# A nanobody against a lytic chitin monooxygenase

The starting design was a nanobody that sat against a loop-rich face of the lytic chitin monooxygenase of *Enterococcus faecalis*. All structures and binding outcomes here were computed, not measured in experiments.

Target: HGYVASPGSRAFFGSSAGGNLNTNVGRAQWEPQSIEAPKNTFITGKLASAGVSGFEPLDEQTATRWHKTNITTGPLDITWNLTAQHRTASWDYYITKNGWNPNQPLDIKNFDKIASIDGKQEVPNKVVKQTINIPTDRKGYHVIYAVWGIGDTVNAFYQAIDVNIQ

Starting design: EVQLVESGGGVVQPGRSLRLSCAASGFTLDDYSMHWVRQAPGKGLEWIGNISQLEDTAYNPSLKSLVTISRDDSTNTLYLQMNSLRAEDTAIYYCARGNYYDIYSSDFFAGFDSWGKGTLVTVSS

Here is the predicted structure of the unmutated complex.
Amino acid sequence: HGYVASPGSRAFFGSSAGGNLNTNVGRAQWEPQSIEAPKNTFITGKLASAGVSGFEPLDEQTATRWHKTNITTGPLDITWNLTAQHRTASWDYYITKNGWNPNQPLDIKNFDKIASIDGKQEVPNKVVKQTINIPTDRKGYHVIYAVWGIGDTVNAFYQAIDVNIQ
Amino acid sequence: EVQLVESGGGVVQPGRSLRLSCAASGFTLDDYSMHWVRQAPGKGLEWIGNISQLEDTAYNPSLKSLVTISRDDSTNTLYLQMNSLRAEDTAIYYCARGNYYDIYSSDFFAGFDSWGKGTLVTVSS
């Protein structure tokens, strides 16, 4: 179980720990760490919830619905807070393509995979810090999709991250 | 019309390898998460693994290194490569199209909206 705390995920910003920057987020207000589904659960219109019951409010997708973190291209530091640590297969990161429509359901085919970090079947610390590289051709509103793949189960944890790339 | 047709099953000796195919029609494989599932005689369904729209693969940990899932978008065909086959790999093998599921329920397979009819693999001396 875990969530992305920096840049704060859509789910994390729905919780009091995330500052309640996103409202009407269902279960994410209490448990942003609980978005767990089998690996490669990329259901169109359900990426943010991963299809998990009670997280459906996260799947609303418009240009204005969600709080966005201002970032720049190039190196971006990612911090995960893990409430339950697991053996780890991989950390995978995706970002929306240029020309994506922010007013249409999220579809993984409109994302580029930008990083895959081998977890080596190790149990990470409760705070995980990683650096990814944001492509230099991205500007404006984008979604980063962070996936924590578990090494000894079929599951992964899913986190949508709304950013404004300056 | 969506159709999934498995082929490549049959009787094989222990220790051999086998590649199963799943021909898809009525949709393109790269629009969906595609799954392989098997059912041994007298047992429940067992998830083997999947391949995402972006070709990321994931496997049941109990079967990792024994199986490989791939696809060929030019022929709209999904593959399951199985190595070092054992008697316990005797099963009907299905391909299935993922659309929706709920991880809090025993309905994991209910999220598969289209299934093939299966192909029988028998591992026997």
């Amino acid at each position: 179980h875990g969530y992305v705390a920096s840049p704060g995920s859509r789910a994390f910003f729905g919780s009091s720990a995330g500052g309640n920057l996103n409202t009407n987020v269902g279960r994410a207000q209490w448990e942003p760490q609980s978005i767990e589904a089998p690996k490669n659960t990329f259901i169109t219109g359900k990426l943010a919830s991963a299809g998990v019951s009670g997280f459906e409010p996260l799947d609303e997708q418009t240009a204005t619905r969600w709080h966005k973190t201002n970032i720049t291209t190039g190196p971006l530091d990612i911090t995960w807070n893990l409430t339950a640590q697991h053996r780890t297969a991989s950390w995978d990161y995706y970002i929306t393509k240029n020309g994506w429509n922010p007013n249409q359901p999220l579809d993984i085919k409109n994302f580029d995979k930008i990083a895959s970090i081998d977890g080596k079947q190790e149990v990470p610390n409760k705070v995980v810090k990683q650096t990814i590289n944001i492509p230099t051709d991205r500007k404006g509103y984008h979604v980063i999709y962070a996936v924590w793949g578990i090494g000894d189960t079929v599951n992964a944890f899913y986190q949508a991250i709304d950013v404004n790339i300056q | 019309e969506v159709q999934l047709v498995e082929s490549g099953g049959g009787v094989v000796q222990p220790g051999r390898s086998l590649r199963l195919s799943c021909a898809a029609s009525g949709f393109t494989l790269d629009d969906y998460s595609m799954h392989w599932v098997r059912q041994a005689p007298g047992k429940g369904l067992e998830w083997i693994g999947n391949i995402s729209q972006l070709e990321d693969t994931a496997y049941n940990p109990s079967l990792k290194s024994l199986v490989t899932i791939s696809r060929d978008d030019s022929t709209n065909t999904l593959y399951l490569q199985m190595n070092s086959l054992r008697a316990e790999d005797t099963a009907i093998y299905y391909c299935a199209r993922g659309n929706y599921y709920d991880i809090y329920s025993s309905d994991f397979f209910a999220g598969f909206d289209s299934w093939g009819k299966g192909t029988l693999v028998t591992v026997s001396s």

Numbering is sequential along each chain. The binder's CDR2 lay against target residues K39, N40 and F42 and reached Y94, I108 and K113. In CDR1, D30 and D31 formed salt bridges with target K109. CDR3 touched target residues including P38, K46 and V52, while the framework met target D152 to V154.

## CDR2 and CDR3 along the target's loops

The first design combined Q53I and Y100L. Binder Q53 had hydrogen-bonded to the backbone of target F42 and touched I108, while Y100 rested on target K46. Predicted binding was far weaker. I53 lay against target I108 and K109, and L100 still met K46. Isoleucine's side chain cannot hydrogen-bond, a likely cost, although neither change was tested alone.

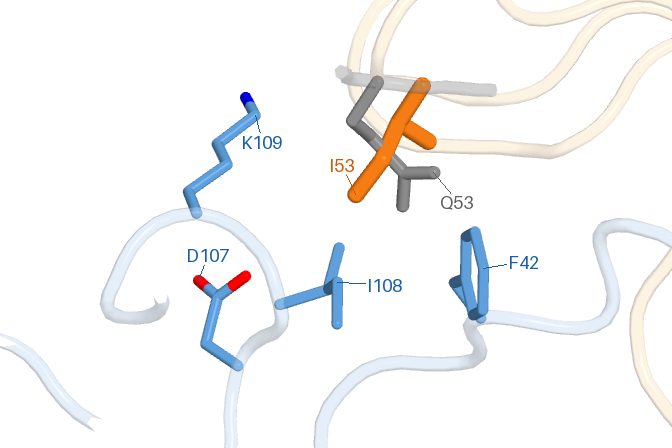
Q53I is shown with the old side chain gray, the new one orange, and target F42, D107, I108 and K109 blue. Here and below, any dashes link polar atoms that lie close in one sampled model; the description keeps to bonds found in a majority of the models.

D102Y and I103Y came next. Binder D102 had grazed target G51 and S53, and I103 had contacted E36, A37 and V52. The modelled interface improved, making this the current lead. Neither tyrosine held a steady contact, and binder Y104 lost target R27, so the contacts did not explain the gain.

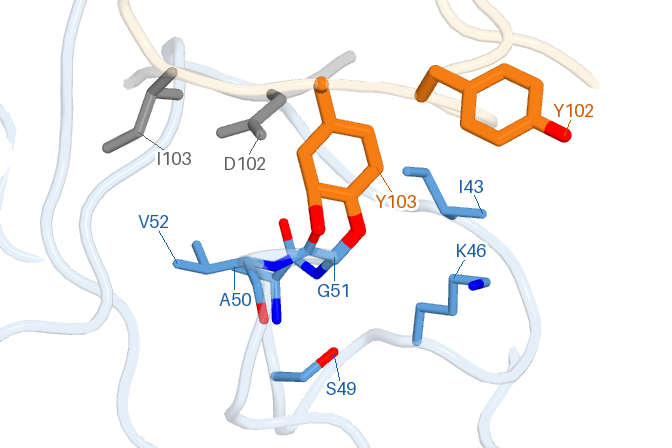
D102Y and I103Y are overlaid on the new pose near target I43, K46, G51 and V52.

## Where CDR1 and CDR3 meet the target

S33H and Y100F replaced a serine that brushed target N40 and a tyrosine now resting on target T41 and I43. Predicted binding was essentially unchanged, and the lead stayed. H33 reached target T41 and F42, and F100 met I43 and K46. Binder N50 lost its packing against target N40, perhaps offsetting the added contact.

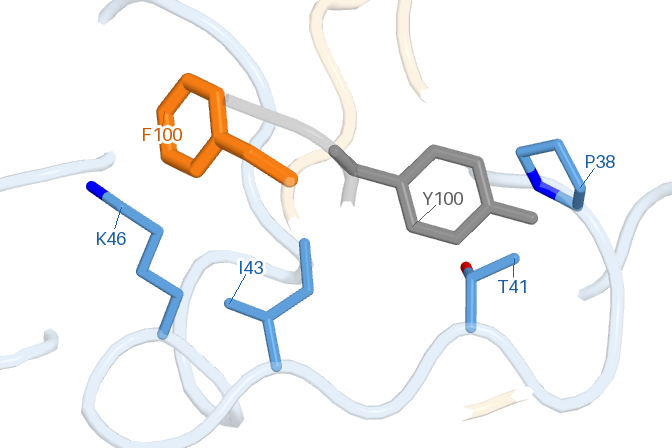
Y100F is shown with target P38, T41, I43 and K46.

Another design joined L29I, S33A and Y100Q. Binder L29 had no stable target contact, S33 skimmed N40, and Y100 lay on T41 and I43. It was predicted to bind more tightly and became the current lead. I29 remained out of contact, A33 still skimmed target N40, and Q100 only brushed I43 and T44, leaving the cause unclear.

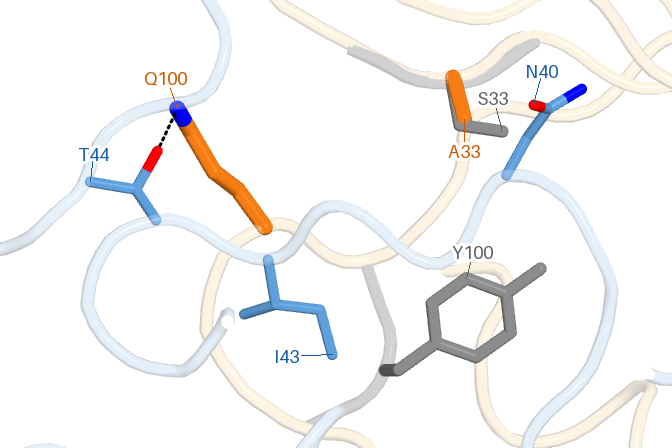
Y100Q and S33A are overlaid on the new pose beside target N40, I43 and T44.

## CDR3 beside target K46

G98Q and Y101G altered a glycine with no steady contact and a tyrosine whose backbone hydrogen-bonded to target K46. The modelled interface was about as good as before, and neither change was kept. Both new residues touched the target only lightly, but the backbone of binder Q100 took up a bond to K46, possibly compensating.

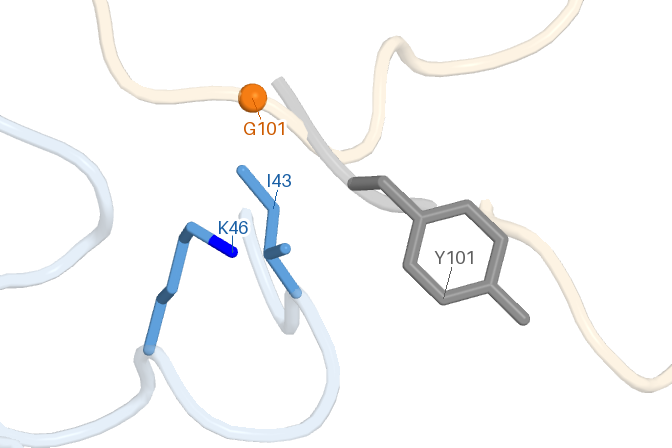
Y101G is shown beside target I43 and K46.

The same tyrosine was changed by Y101S, paired with E55D at a position without steady contact. Predicted binding again held level, and the lead remained. D55 stayed clear, S101 grazed target I43 and K46, and binder Q100 again bonded to K46. The ring at 101 appeared dispensable, as suits a contact made through backbone.

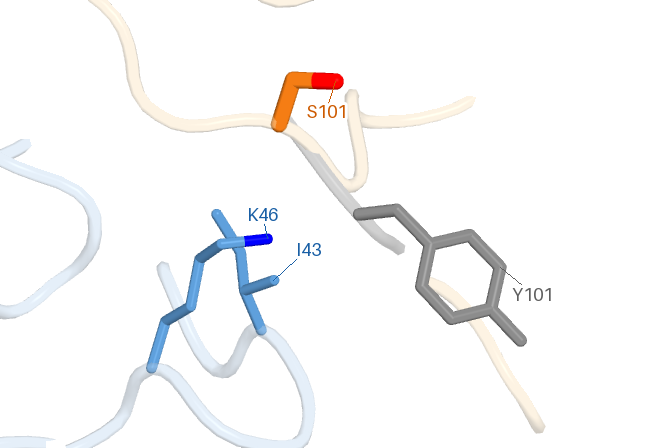
Y101S appears with target I43 and K46.

## The CDR2 face and the middle of CDR3

A58N and Y104L replaced residues lying against target K39 and V52, respectively. The modelled interface deteriorated sharply. N58 still met K39, L104 only brushed target S53, and binder P61 lost target D152. The larger, polar residue at 58 may have disturbed the neighbouring framework, though the leucine could also have been responsible.

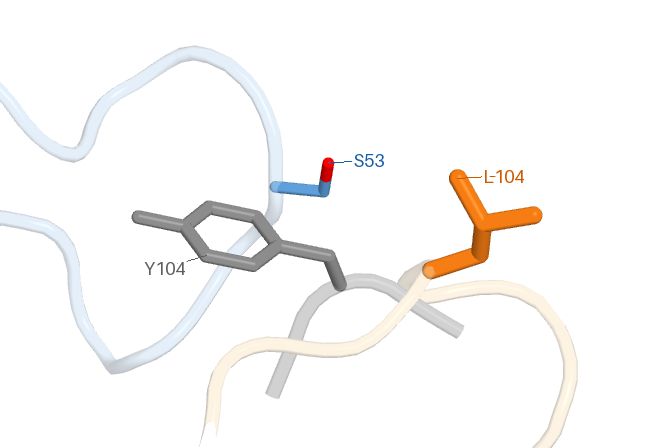
Y104L is overlaid on the new pose near target S53.

The next design carried S52W and Y103L. Binder S52 had nestled against target N40 and F42, whereas Y103 had just reached G51. It was predicted to bind far more weakly and was dropped. No reliable pose emerged, so new contacts could not be assigned. Tryptophan plausibly did not fit the space that serine occupied.

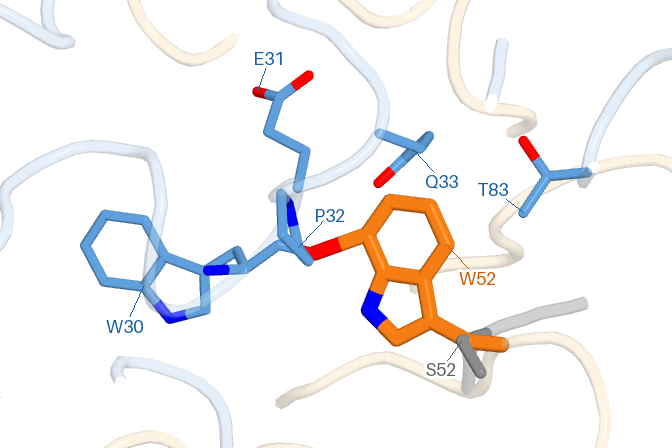
S52W is overlaid on the new pose with target W30, E31, P32, Q33 and T83.

L54S, Q100Y and Y104Q were made together. Binder L54 had rested on target Y94 and I108, Q100 had grazed I43 and T44, and Y104 had contacted V52. Predicted binding was weaker, so the lead stood. Y100 met target P38, and Q104 kept V52 while bonding to the E36 backbone, but S54 made only glancing contacts. The added hydrogen bonding may not have repaid the loss of leucine's hydrophobic packing.

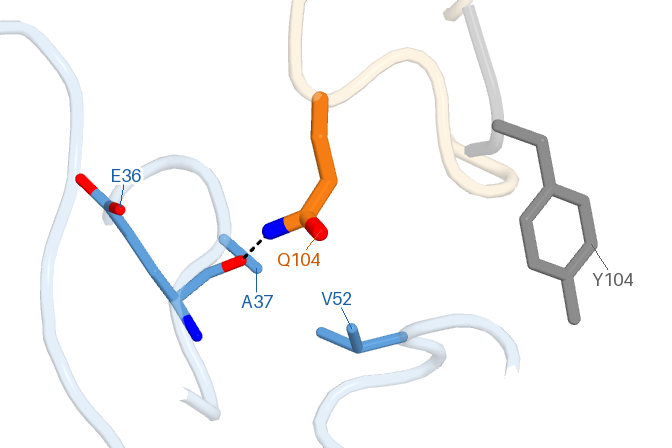
Y104Q is overlaid on the new pose beside target E36, A37 and V52.

D56I, Q100R and Y104E followed. Binder D56 had formed a salt bridge with target K113 and hydrogen bonds with Y94 and N40; Q100 lay near I43 and T44, and Y104 on V52. This design was predicted to bind slightly worse and was set aside. I56 kept its backbone bond to N40 and touched Y94, but lost the polar side-chain interactions. E104 met target S53, and R100 bonded to K46 and the A50 backbone, perhaps softening that loss.

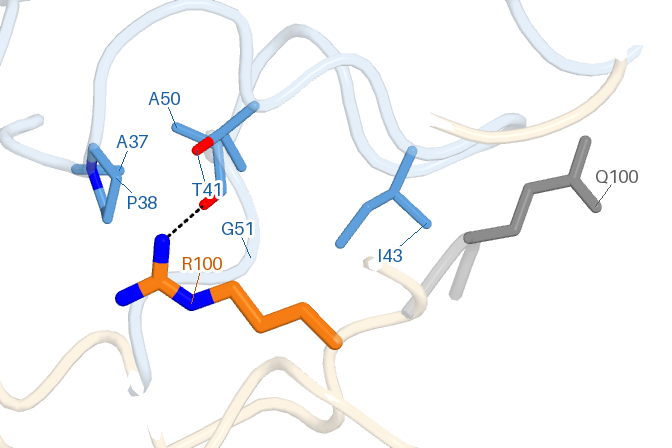
Q100R is overlaid on the new pose among target P38, T41, I43, A50 and G51.

S52R and Y104L changed the serine against target N40 and F42 and the tyrosine against V52. The pair was predicted to destabilize the complex greatly, and the pose was too uncertain to interpret. Both bulky replacements at 52 thus suggested crowding, although Y104L had also appeared in another much poorer design.

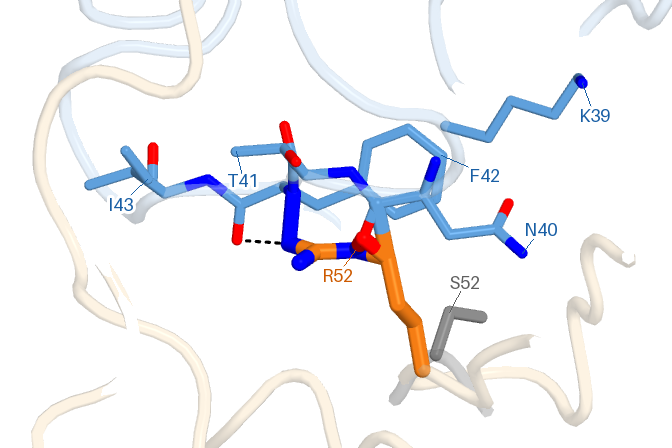
S52R is shown with target K39, N40, T41, F42 and I43.

## CDR1 and CDR3 around target P38 to S53

A33N and Q100Y replaced light contacts with target N40 and with I43 and T44, respectively. Predicted binding hardly moved, and the lead was retained. N33 bonded to the N40 backbone, and Y100 lay against target T41, I43 and G51. These extra contacts may only have repaid the cost of displacing water.

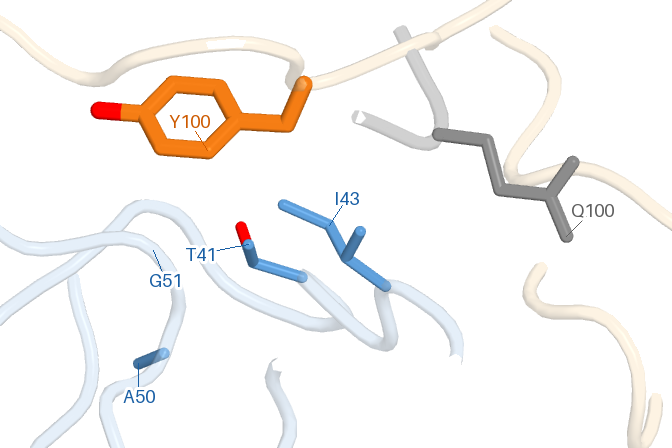
Q100Y is overlaid on the new pose near target T41, I43, A50 and G51.

S105P and F108L altered a serine without steady contact and a phenylalanine resting on target P38. The design was predicted to bind better and became the current lead. P105 now met target V52, L108 kept P38, and binder Y102 gained K46 and E56. Proline may have stiffened the loop while adding nonpolar contact, but its effect was not separated from the leucine's.

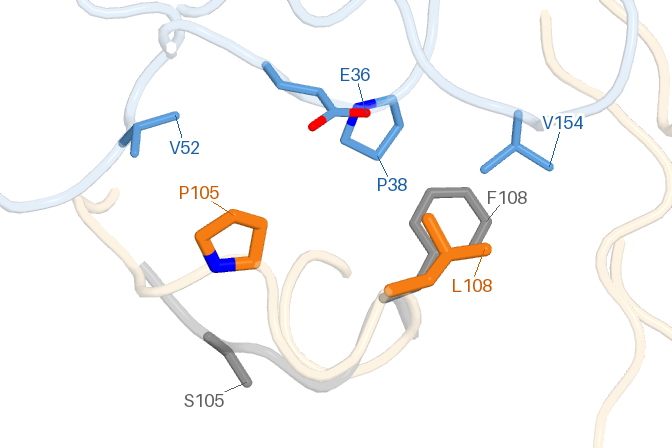
S105P and F108L are shown with target E36, P38, V52 and V154.

Y101G and Y104D removed two rings, the first grazing target I43, K46 and G51, the second now lying on S53. The modelled interface neither improved nor deteriorated appreciably, so the lead stayed. G101 kept the same faint contacts, and D104 only skimmed S53. Neither ring seemed essential in this version of the loop.

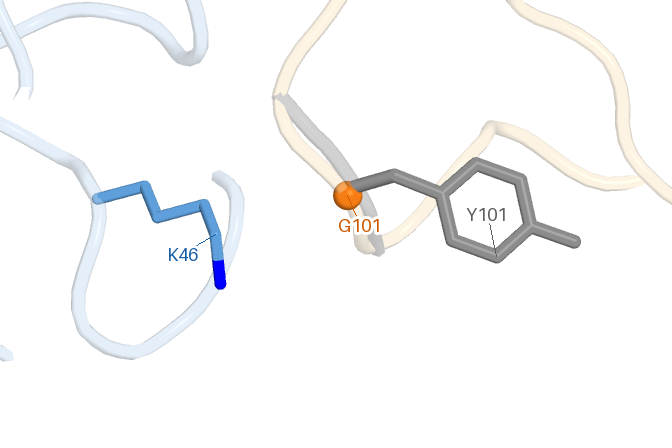
Y101G is shown beside target K46.

## The interface as a whole

The best design carried L29I, S33A, Y100Q, D102Y, I103Y, S105P and F108L, and was predicted to bind far more tightly than the start.

Best design: EVQLVESGGGVVQPGRSLRLSCAASGFTIDDYAMHWVRQAPGKGLEWIGNISQLEDTAYNPSLKSLVTISRDDSTNTLYLQMNSLRAEDTAIYYCARGNQYYYYPSDLFAGFDSWGKGTLVTVSS

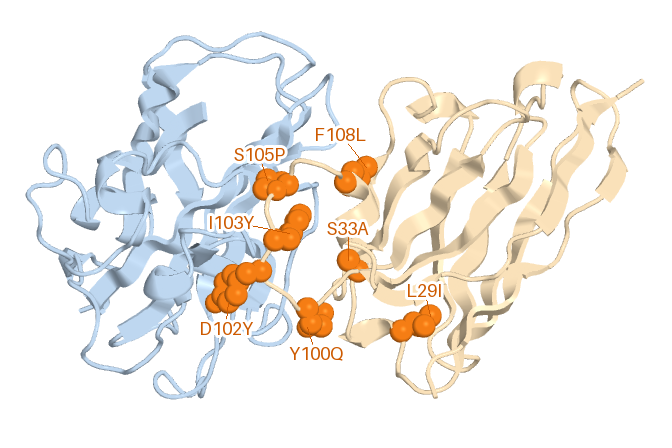
The whole complex is shown with the target pale blue, the binder pale orange, and side chains that differ from the start as orange spheres.

The predictions favored keeping the binder's CDR2 intact: small S52 against target N40 and F42, hydrogen-bonding N50 and Q53 along the same loop, hydrophobic L54 on Y94 and I108, acidic D56 beside K113, and small A58 against K39. Binder D30 and D31 paired with target K109, and framework W47 and P61 touched V154 and D152, though these four and N50 were never varied.

In CDR3, the favored combination placed Y102 against target K46, G51, E56 and D59, the Y103 backbone along G51 and S53, proline at 105 on V52, and leucine at 108 on P38. Binder positions 33, 100 and 101 tolerated varied side chains. Because changes always came in groups, the cautions remained inferences: the predictions argued against bulk at 52, losing the hydrogen bond at 53, a small polar residue at 54 and, less clearly, isoleucine at 56, asparagine at 58 or leucine at 104.